# Nanobody changes against a clostridial XRE family regulator

The target is an XRE family transcriptional regulator from Clostridia, or possibly one domain of it: MKREKLITLRKKSNLTQVQVADMVAINRSHYGFIENGERNPSFEVAHKISDAFGVTIEEAFPEEIFFGNRCYIKKQESA

The starting binder is a nanobody (VHH): QVQLVESGGGLVQAGGSLRLSCVVSGSTSSRVLMGWYRQAPGKQRELVAAINSLGLTAYVDSVKGRFTISKDNAKKTVYLQMNSLKPEDTADYFCNLRNLRGGPSEVWGQGTQVTVSS

Computed backbone of the complex, before any changes:
Amino acid sequence: MKREKLITLRKKSNLTQVQVADMVAINRSHYGFIENGERNPSFEVAHKISDAFGVTIEEAFPEEIFFGNRCYIKKQESA
Amino acid sequence: QVQLVESGGGLVQAGGSLRLSCVVSGSTSSRVLMGWYRQAPGKQRELVAAINSLGLTAYVDSVKGRFTISKDNAKKTVYLQMNSLKPEDTADYFCNLRNLRGGPSEVWGQGTQVTVSS
């Protein structure tokens, strides 16, 4: 459920969740909910997060599909 | 091989200002995160401010509204404008570069000392 790619990117950046939220100008708790898998980002927010880490949206959100402004999970859980 | 050289540190009275500079030499990717860190004697090195390749910035809460990180891509220089300095800002300040996709993962400068007297 957690977005492991975001966690990896943030730790490589040595940024806290608060600092990423500040960088992308969203509410501090909003970024945390997205990273923890508790909330799906809009396309705009996902794009801002991807920009913060200098990667494409597909790199930052590899298990997601965006339709309009909504995020859907295309997840397959088996290893 | 990327090298970072800091300058601009010194002694300043509380309430004063300093601007630190970090000159980047060598080739870097366009996907780097640059930052300023500081370390006071006996303490761990902590992030102060960061700026990415798109100019997006982040700060530690204790410096928000007082410090501004910026960059000049033509001069390959990252700046830290420090206003309203406090004695607790006294530290060795280090420039840092993190490559988030490839190449060397992290580079540090040698540091520049900032001392804020009361």
């Amino acid at each position: 459920m957690k977005r492991e790619k975001l966690i990896t990117l943030r730790k490589k950046s040595n940024l806290t969740q608060v600092q990423v939220a500040d960088m992308v100008a969203i509410n501090r708790s909003h970024y945390g909910f997205i990273e923890n898998g508790e909330r799906n980002p809009s396309f705009e927010v996902a794009h801002k997060i991807s920009d913060a880490f200098g990667v494409t949206i597909e790199e930052a959100f590899p298990e997601e599909i965006f339709f309009g402004n909504r995020c859907y999970i295309k997840k397959q859980e088996s290893a | 091989q990327v090298q970072l050289v800091e300058s601009g540190g010194g002694l300043v009275q509380a309430g004063g200002s300093l601007r630190l500079s970090c000159v980047v030499s060598g080739s870097t990717s366009s996907r780097v995160l640059m930052g300023w860190y500081r370390q006071a004697p006996g303490k761990q090195r902590e992030l102060v401010a960061a700026i990415n390749s798109l100019g997006l910035t982040a700060y530690v809460d204790s410096v928000k509204g007082r410090f501004t990180i910026s960059k000049d891509n033509a001069k390959k220089t990252v700046y830290l404008q420090m206003n309203s300095l406090k004695p607790e800002d006294t530290a060795d300040y280090f420039c840092n570069l993190r490559n988030l996709r490839g190449g060397p993962s992290e580079v540090w400068g040698q540091g520049t000392q900032v001392t804020v007297s009361s």

The site combines helical target residues, including Lys12, Ser13, Gln19, Asp22, Met23, Asp51 to Phe53 and Glu59, with loop residues Asn14, Gly54 and Val55. The binder meets it with all three CDRs, while framework Tyr37 hydrogen-bonds to target Asn14 and framework Lys64 forms a salt bridge with target Asp22. Numbering runs sequentially along each chain, without an antibody scheme.

All structures here are predicted, and every binding outcome is computed from them, not measured. Each mutant is compared with the working design, the best one so far.

## L33Y and L100M

L33Y with L100M is predicted to weaken binding greatly. Binder Leu33 in CDR1 lies against target Ser13, and Leu100 in CDR3 against Lys12, Ser13 and Phe53. The mutant has no reliable docked position. Tyrosine may be too bulky, or methionine a poorer fit, but their effects cannot be separated.

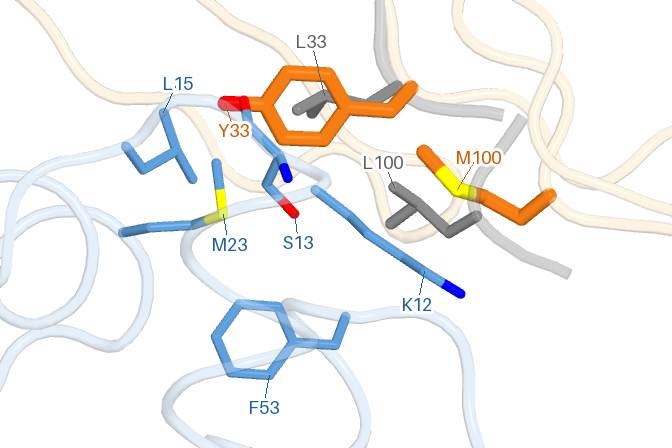
L33Y and L100M overlaid on the earlier pose near target Lys12, Ser13 and Phe53, with old side chains gray, new ones orange and target residues blue. Here and below, any dashes link polar atoms that lie close in one sampled model; the text follows the consensus of the predictions, so the two can differ.

## R31A

With R31A, computed binding goes up sharply. Arg31 in CDR1 rests on target Gly54 and hydrogen-bonds to its backbone, whereas alanine only grazes Phe53, Gly54 and Val55. Lost contacts do not explain a gain, though the long arginine may be costly to accommodate against this loop. Ala31 enters the working design.

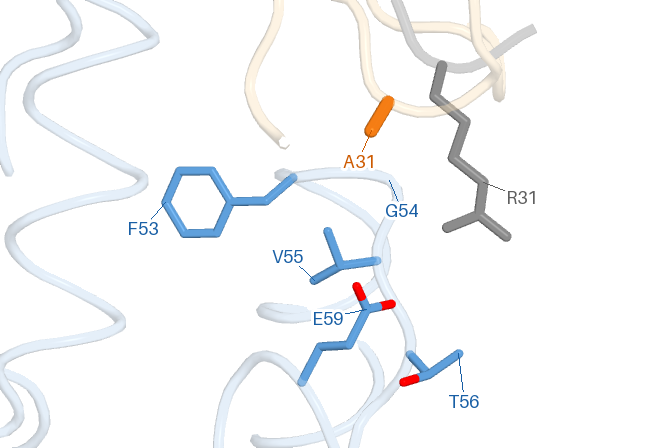
R31A beside target Phe53, Gly54 and Val55.

## N52V

N52V is expected to give a far weaker binder. The Asn52 amide in CDR2 hydrogen-bonds to the backbone of target Asp51 and Ala52. Valine's side chain cannot do this, and the complex is no longer modelled with confidence. Those backbone groups probably need a polar partner, so Asn52 stays.

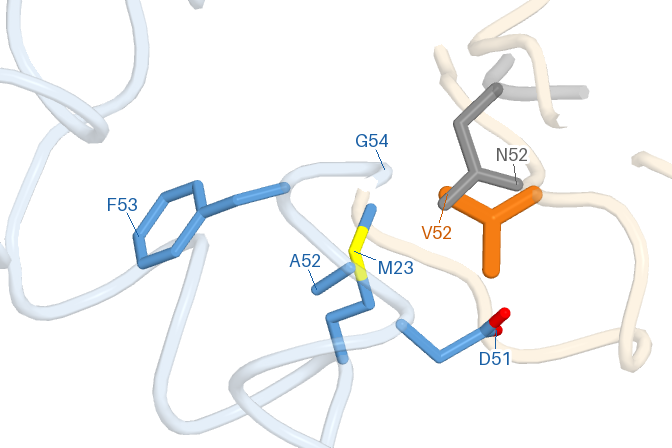
N52V near target Asp51, Ala52 and Phe53.

## R98S

R98S is expected to reduce affinity substantially. In the working design, Arg98 of CDR3 hydrogen-bonds to the target's Lys12 backbone and lies along Ser13 and Asn14. Serine just brushes Lys12. It is polar, but apparently too short to supply either the bond or the packing.

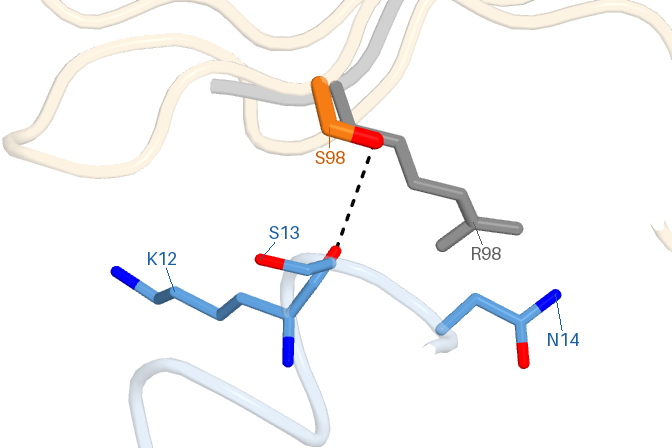
R98S beside target Lys12, Ser13 and Asn14.

## S29G and L56M

Together, S29G and L56M are predicted to strengthen binding. Position 29 in CDR1 makes no lasting target contact with either residue. In CDR2, Leu56 touches target Met23 and Asp51, and methionine extends this to Val24 and Ala52. Binder Ala58 also picks up contact with Gln19.

A flexible hydrophobic chain settling between the helices is the likelier explanation, although glycine could affect the shape of CDR1. Both changes are carried forward.

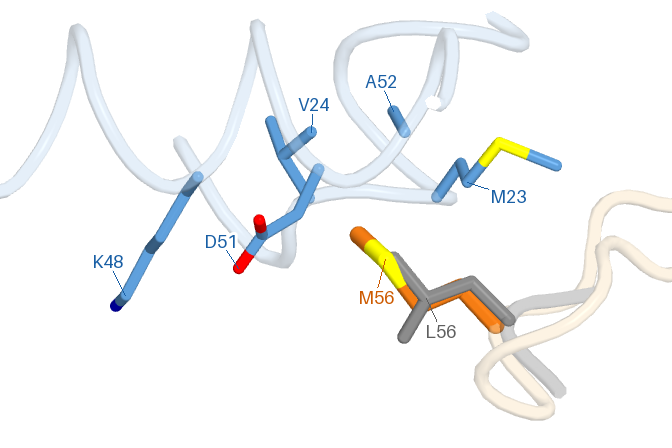
L56M among target Met23, Val24, Asp51 and Ala52.

## N52Y and T57Y

The N52Y and T57Y mutant is a much poorer predicted binder. It gives up the Asn52 amide that bonds to target Asp51 and Ala52, and puts a second ring in CDR2 where Thr57 only skims Asp22 and Met23. No dependable pose emerges. Given the valine result, losing Asn52 could be enough, so this says little about position 57.

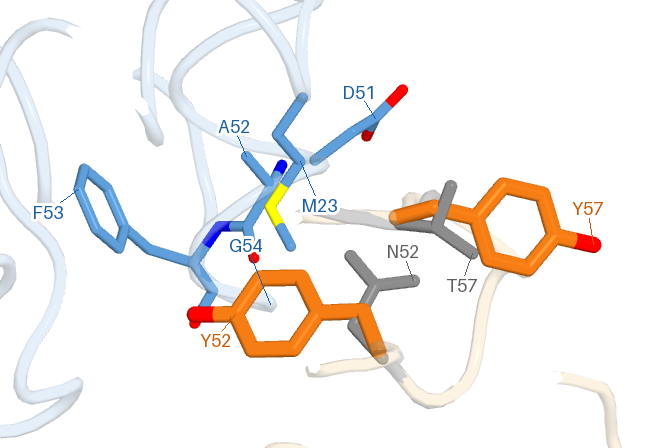
N52Y and T57Y overlaid on the earlier pose near target Met23, Asp51 and Ala52.

## M56G and R101G

Computed binding falls steeply with M56G and R101G. The packing of Met56 shrinks to a faint touch on target Met23. Arg101 in CDR3 hydrogen-bonds to the Gly54 backbone and forms a salt bridge with Glu59, while glycine merely approaches Lys12.

Binder Asn52 also loses its bond to Asp51. New contacts from binder Leu33 to Met23 and from the Leu100 backbone to Lys12 do not compensate. Stripping two side chains probably leaves too much surface uncovered, though neither loss is tested alone.

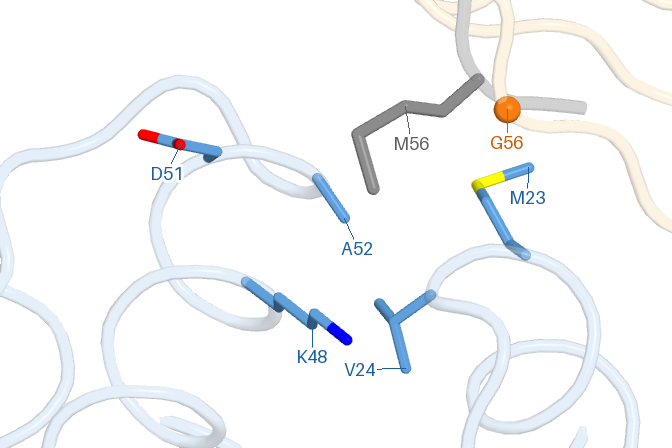
M56G near target Met23, Val24, Asp51 and Ala52.

## R98L and R101G

Combining R98L with R101G is predicted to weaken binding severely. CDR3 loses both arginines, whose side chains reach toward target Lys12 and Glu59, and the binder cannot be placed reliably. Neither replacement has a hydrogen-bonding side chain. The result agrees with a need for Arg98, but Gly101 may contribute.

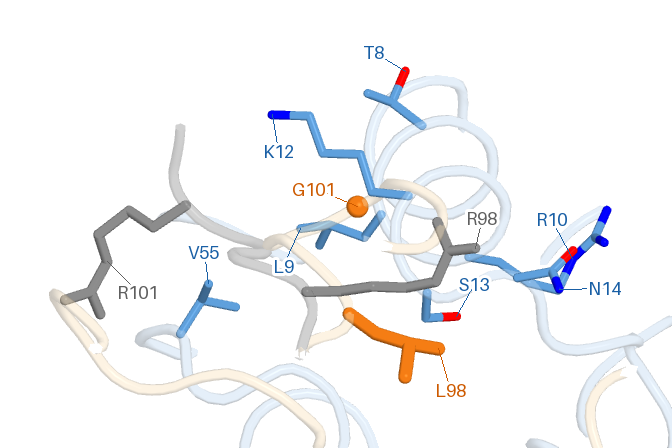
R98L and R101G overlaid on the earlier pose near target Lys12, Ser13, Asn14 and Val55.

## A58T and G102S

A58T with G102S leaves predicted binding about the same. Ala58 in CDR2 packs against target Gln19 and Met23. Threonine keeps these contacts and adds hydrogen bonds to Asp22 and the Gln19 backbone, and the binder's Tyr59 backbone also bonds to Asp22. Position 102 in CDR3 only grazes Lys12 either way, while binder Leu100 loses its packing there.

The new bonds bring no net gain, perhaps because they replace bonds to water. Neither change is kept.

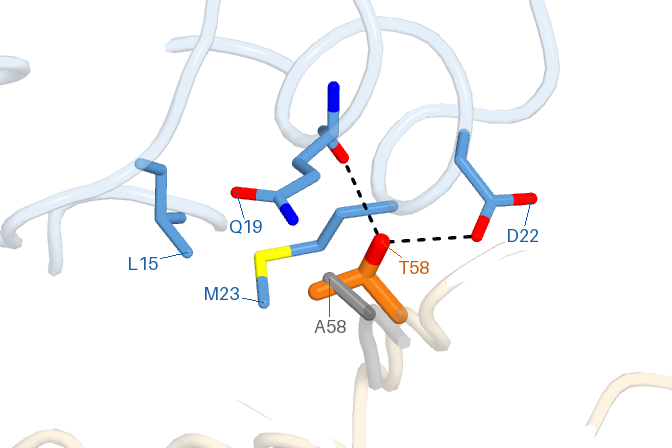
A58T beside target Gln19, Asp22 and Met23.

## L33Y and R98F

Pairing L33Y with R98F is expected to reduce affinity greatly. Leu33 now contacts target Ser13 and Leu15, and Arg98 runs along Lys12 to Asn14. With aromatic rings at both positions, there is no convincing pose. Crowding around Ser13 is plausible, as is loss of the arginine's hydrogen bond. Tyr33 has only appeared with another change, so its own cost is uncertain.

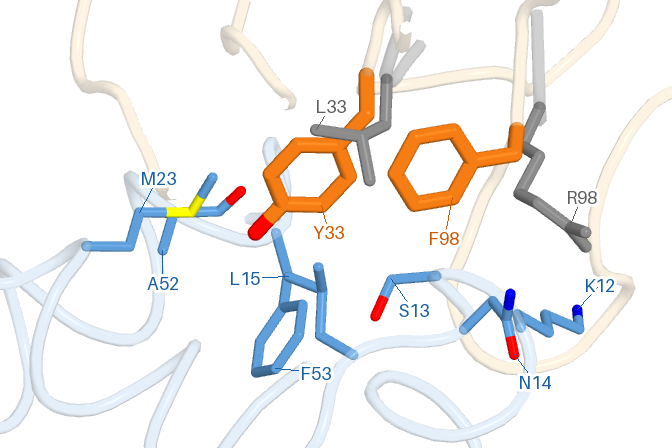
L33Y and R98F overlaid on the earlier pose near target Lys12, Ser13, Asn14 and Leu15.

## M56I and N99P

M56I with N99P makes a far poorer predicted binder. Met56 fits against target Met23, Val24, Asp51 and Ala52, while Asn99 in CDR3 hardly meets Lys12. The mutant's placement is uncertain. Isoleucine branches near the backbone and may fit badly, or proline may distort the loop between binder Arg98 and Leu100.

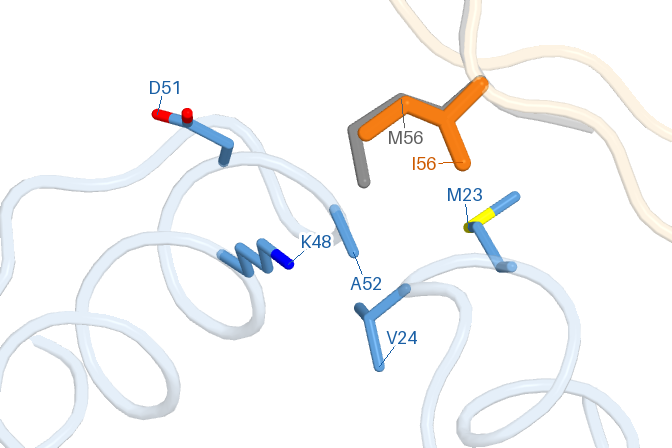
M56I overlaid on the earlier pose near target Met23, Val24, Asp51 and Ala52.

## L33V and R101L

L33V and R101L together are expected to enhance affinity. Val33 keeps the contact with target Ser13 but lets go of Leu15. Leu101 trades the arginine's salt bridge and Gly54 hydrogen bond for packing against Val55 and Glu59, and binder Ser30 now bonds to the Gly54 backbone. Framework Asp61 loses both an unfavorable approach to target Asp22 and a salt bridge with target Arg28.

The Glu59 salt bridge is thus dispensable in this combination. Hydrophobic cover over Val55 may be what helps, though the credit cannot be divided. Both changes join the working design.

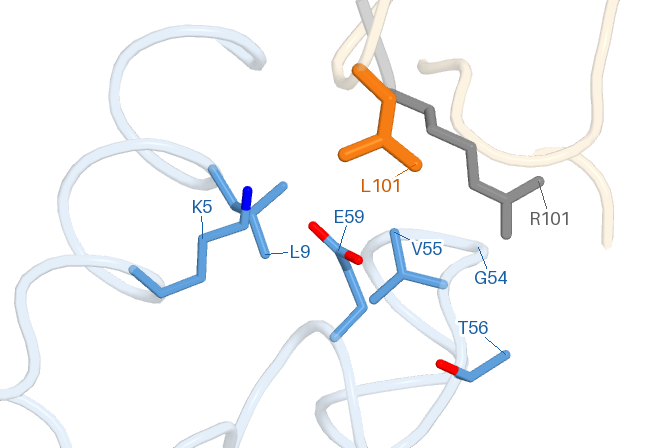
R101L near target Gly54, Val55 and Glu59.

## G102N

Computed binding is essentially unchanged by G102N. In the working design, this CDR3 position makes no consistent target contact as glycine or asparagine, so the amide presumably faces solvent. Gly102 is retained.

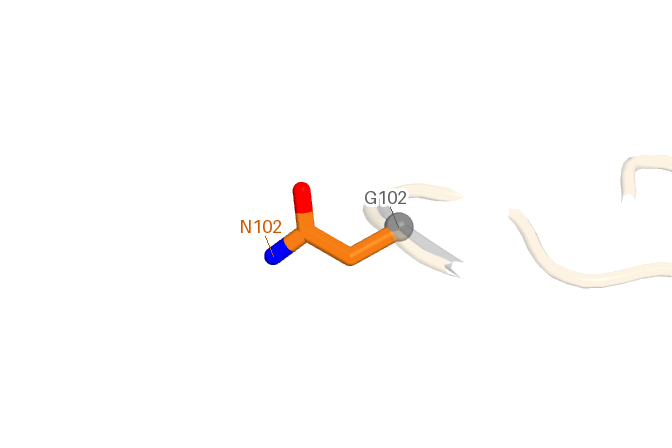
G102N, with no target residue close enough to be drawn.

## S53E

S53E has little effect on predicted affinity. Ser53 in CDR2 lightly touches target Gly54, and glutamate finds no regular partner. The charge seems to be tolerated at the rim of the interface, and Ser53 stays.

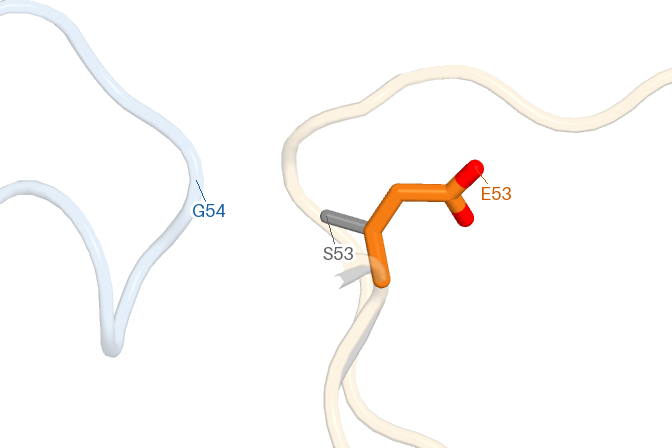
S53E near target Gly54.

## A31T

A31T is expected to give a weaker binder. Where alanine only grazes the target, threonine packs against Gly54 and hydrogen-bonds to its backbone. Binder Ser30 loses its own bond to Gly54, and binder Asp61 returns to the vicinity of Asp22 and Arg28.

Arginine and threonine both bond to Gly54 from position 31, and both fare worse than alanine. This suggests that a small side chain lets the binder sit better here.

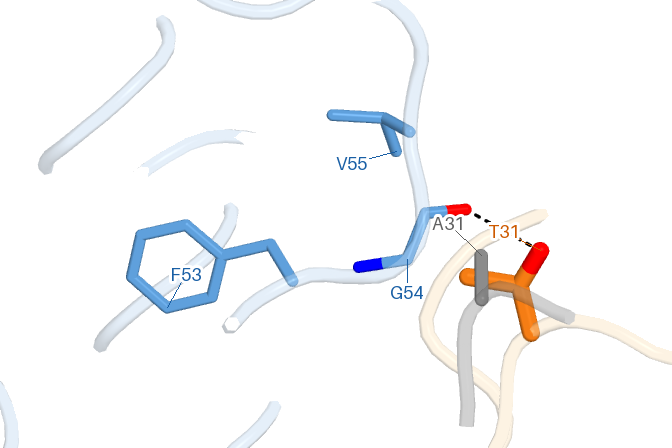
A31T beside target Phe53, Gly54 and Val55.

## M56D and R98L

With M56D and R98L, computed binding drops sharply. Aspartate puts a negative charge where methionine packs against target Met23 and Val24, close to the acidic Asp51. Leucine cannot make the arginine's bond to the Lys12 backbone. No credible pose is found, and either change could be responsible.

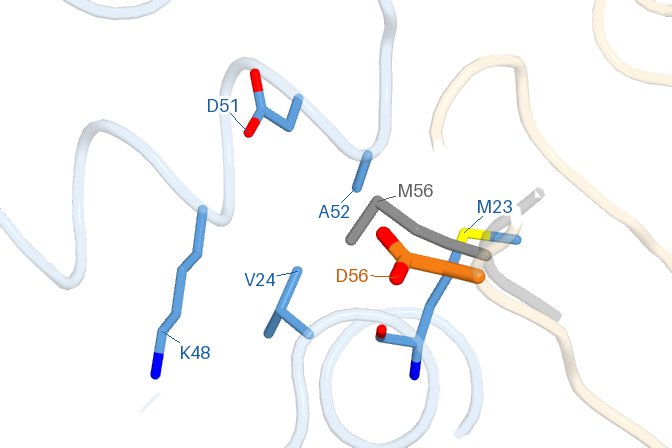
M56D overlaid on the earlier pose near target Met23, Val24 and Asp51.

## What the target asks of a binder

The best design carries S29G, R31A, L33V, L56M and R101L. It has a confidently modelled interface and is predicted to bind far more strongly than the starting nanobody.

Its sequence is: QVQLVESGGGLVQAGGSLRLSCVVSGSTGSAVVMGWYRQAPGKQRELVAAINSLGMTAYVDSVKGRFTISKDNAKKTVYLQMNSLKPEDTADYFCNLRNLLGGPSEVWGQGTQVTVSS

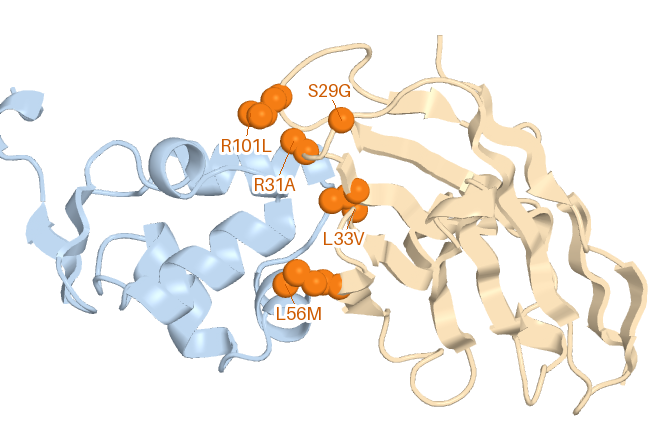
The final complex, with the target pale blue, the binder pale orange and side chains that differ from the start as orange spheres.

The predictions favor two polar anchors on the target's backbone: binder Asn52 at Asp51 and Ala52, and binder Arg98 at Lys12. A single change at either carries a large predicted cost. Framework Tyr37 and Lys64 also keep their polar contacts, but are never varied.

Around these anchors, the predictions favor aliphatic packing, with binder Met56 against target Met23 and Val24, Val33 against Ser13, Leu100 against Phe53, and Leu101 against Val55. This evidence comes from paired changes and is less certain. Position 31 does best as a small alanine, leaving binder Ser30 to bond with target Gly54.

They argue against replacing either anchor or enlarging position 31 and, more tentatively, against tyrosine at 33, glycine at 101, proline at 99, and glycine, isoleucine or aspartate at 56. The polar changes tried at 53, 58 and 102 bring no predicted gain, even where they add hydrogen bonds.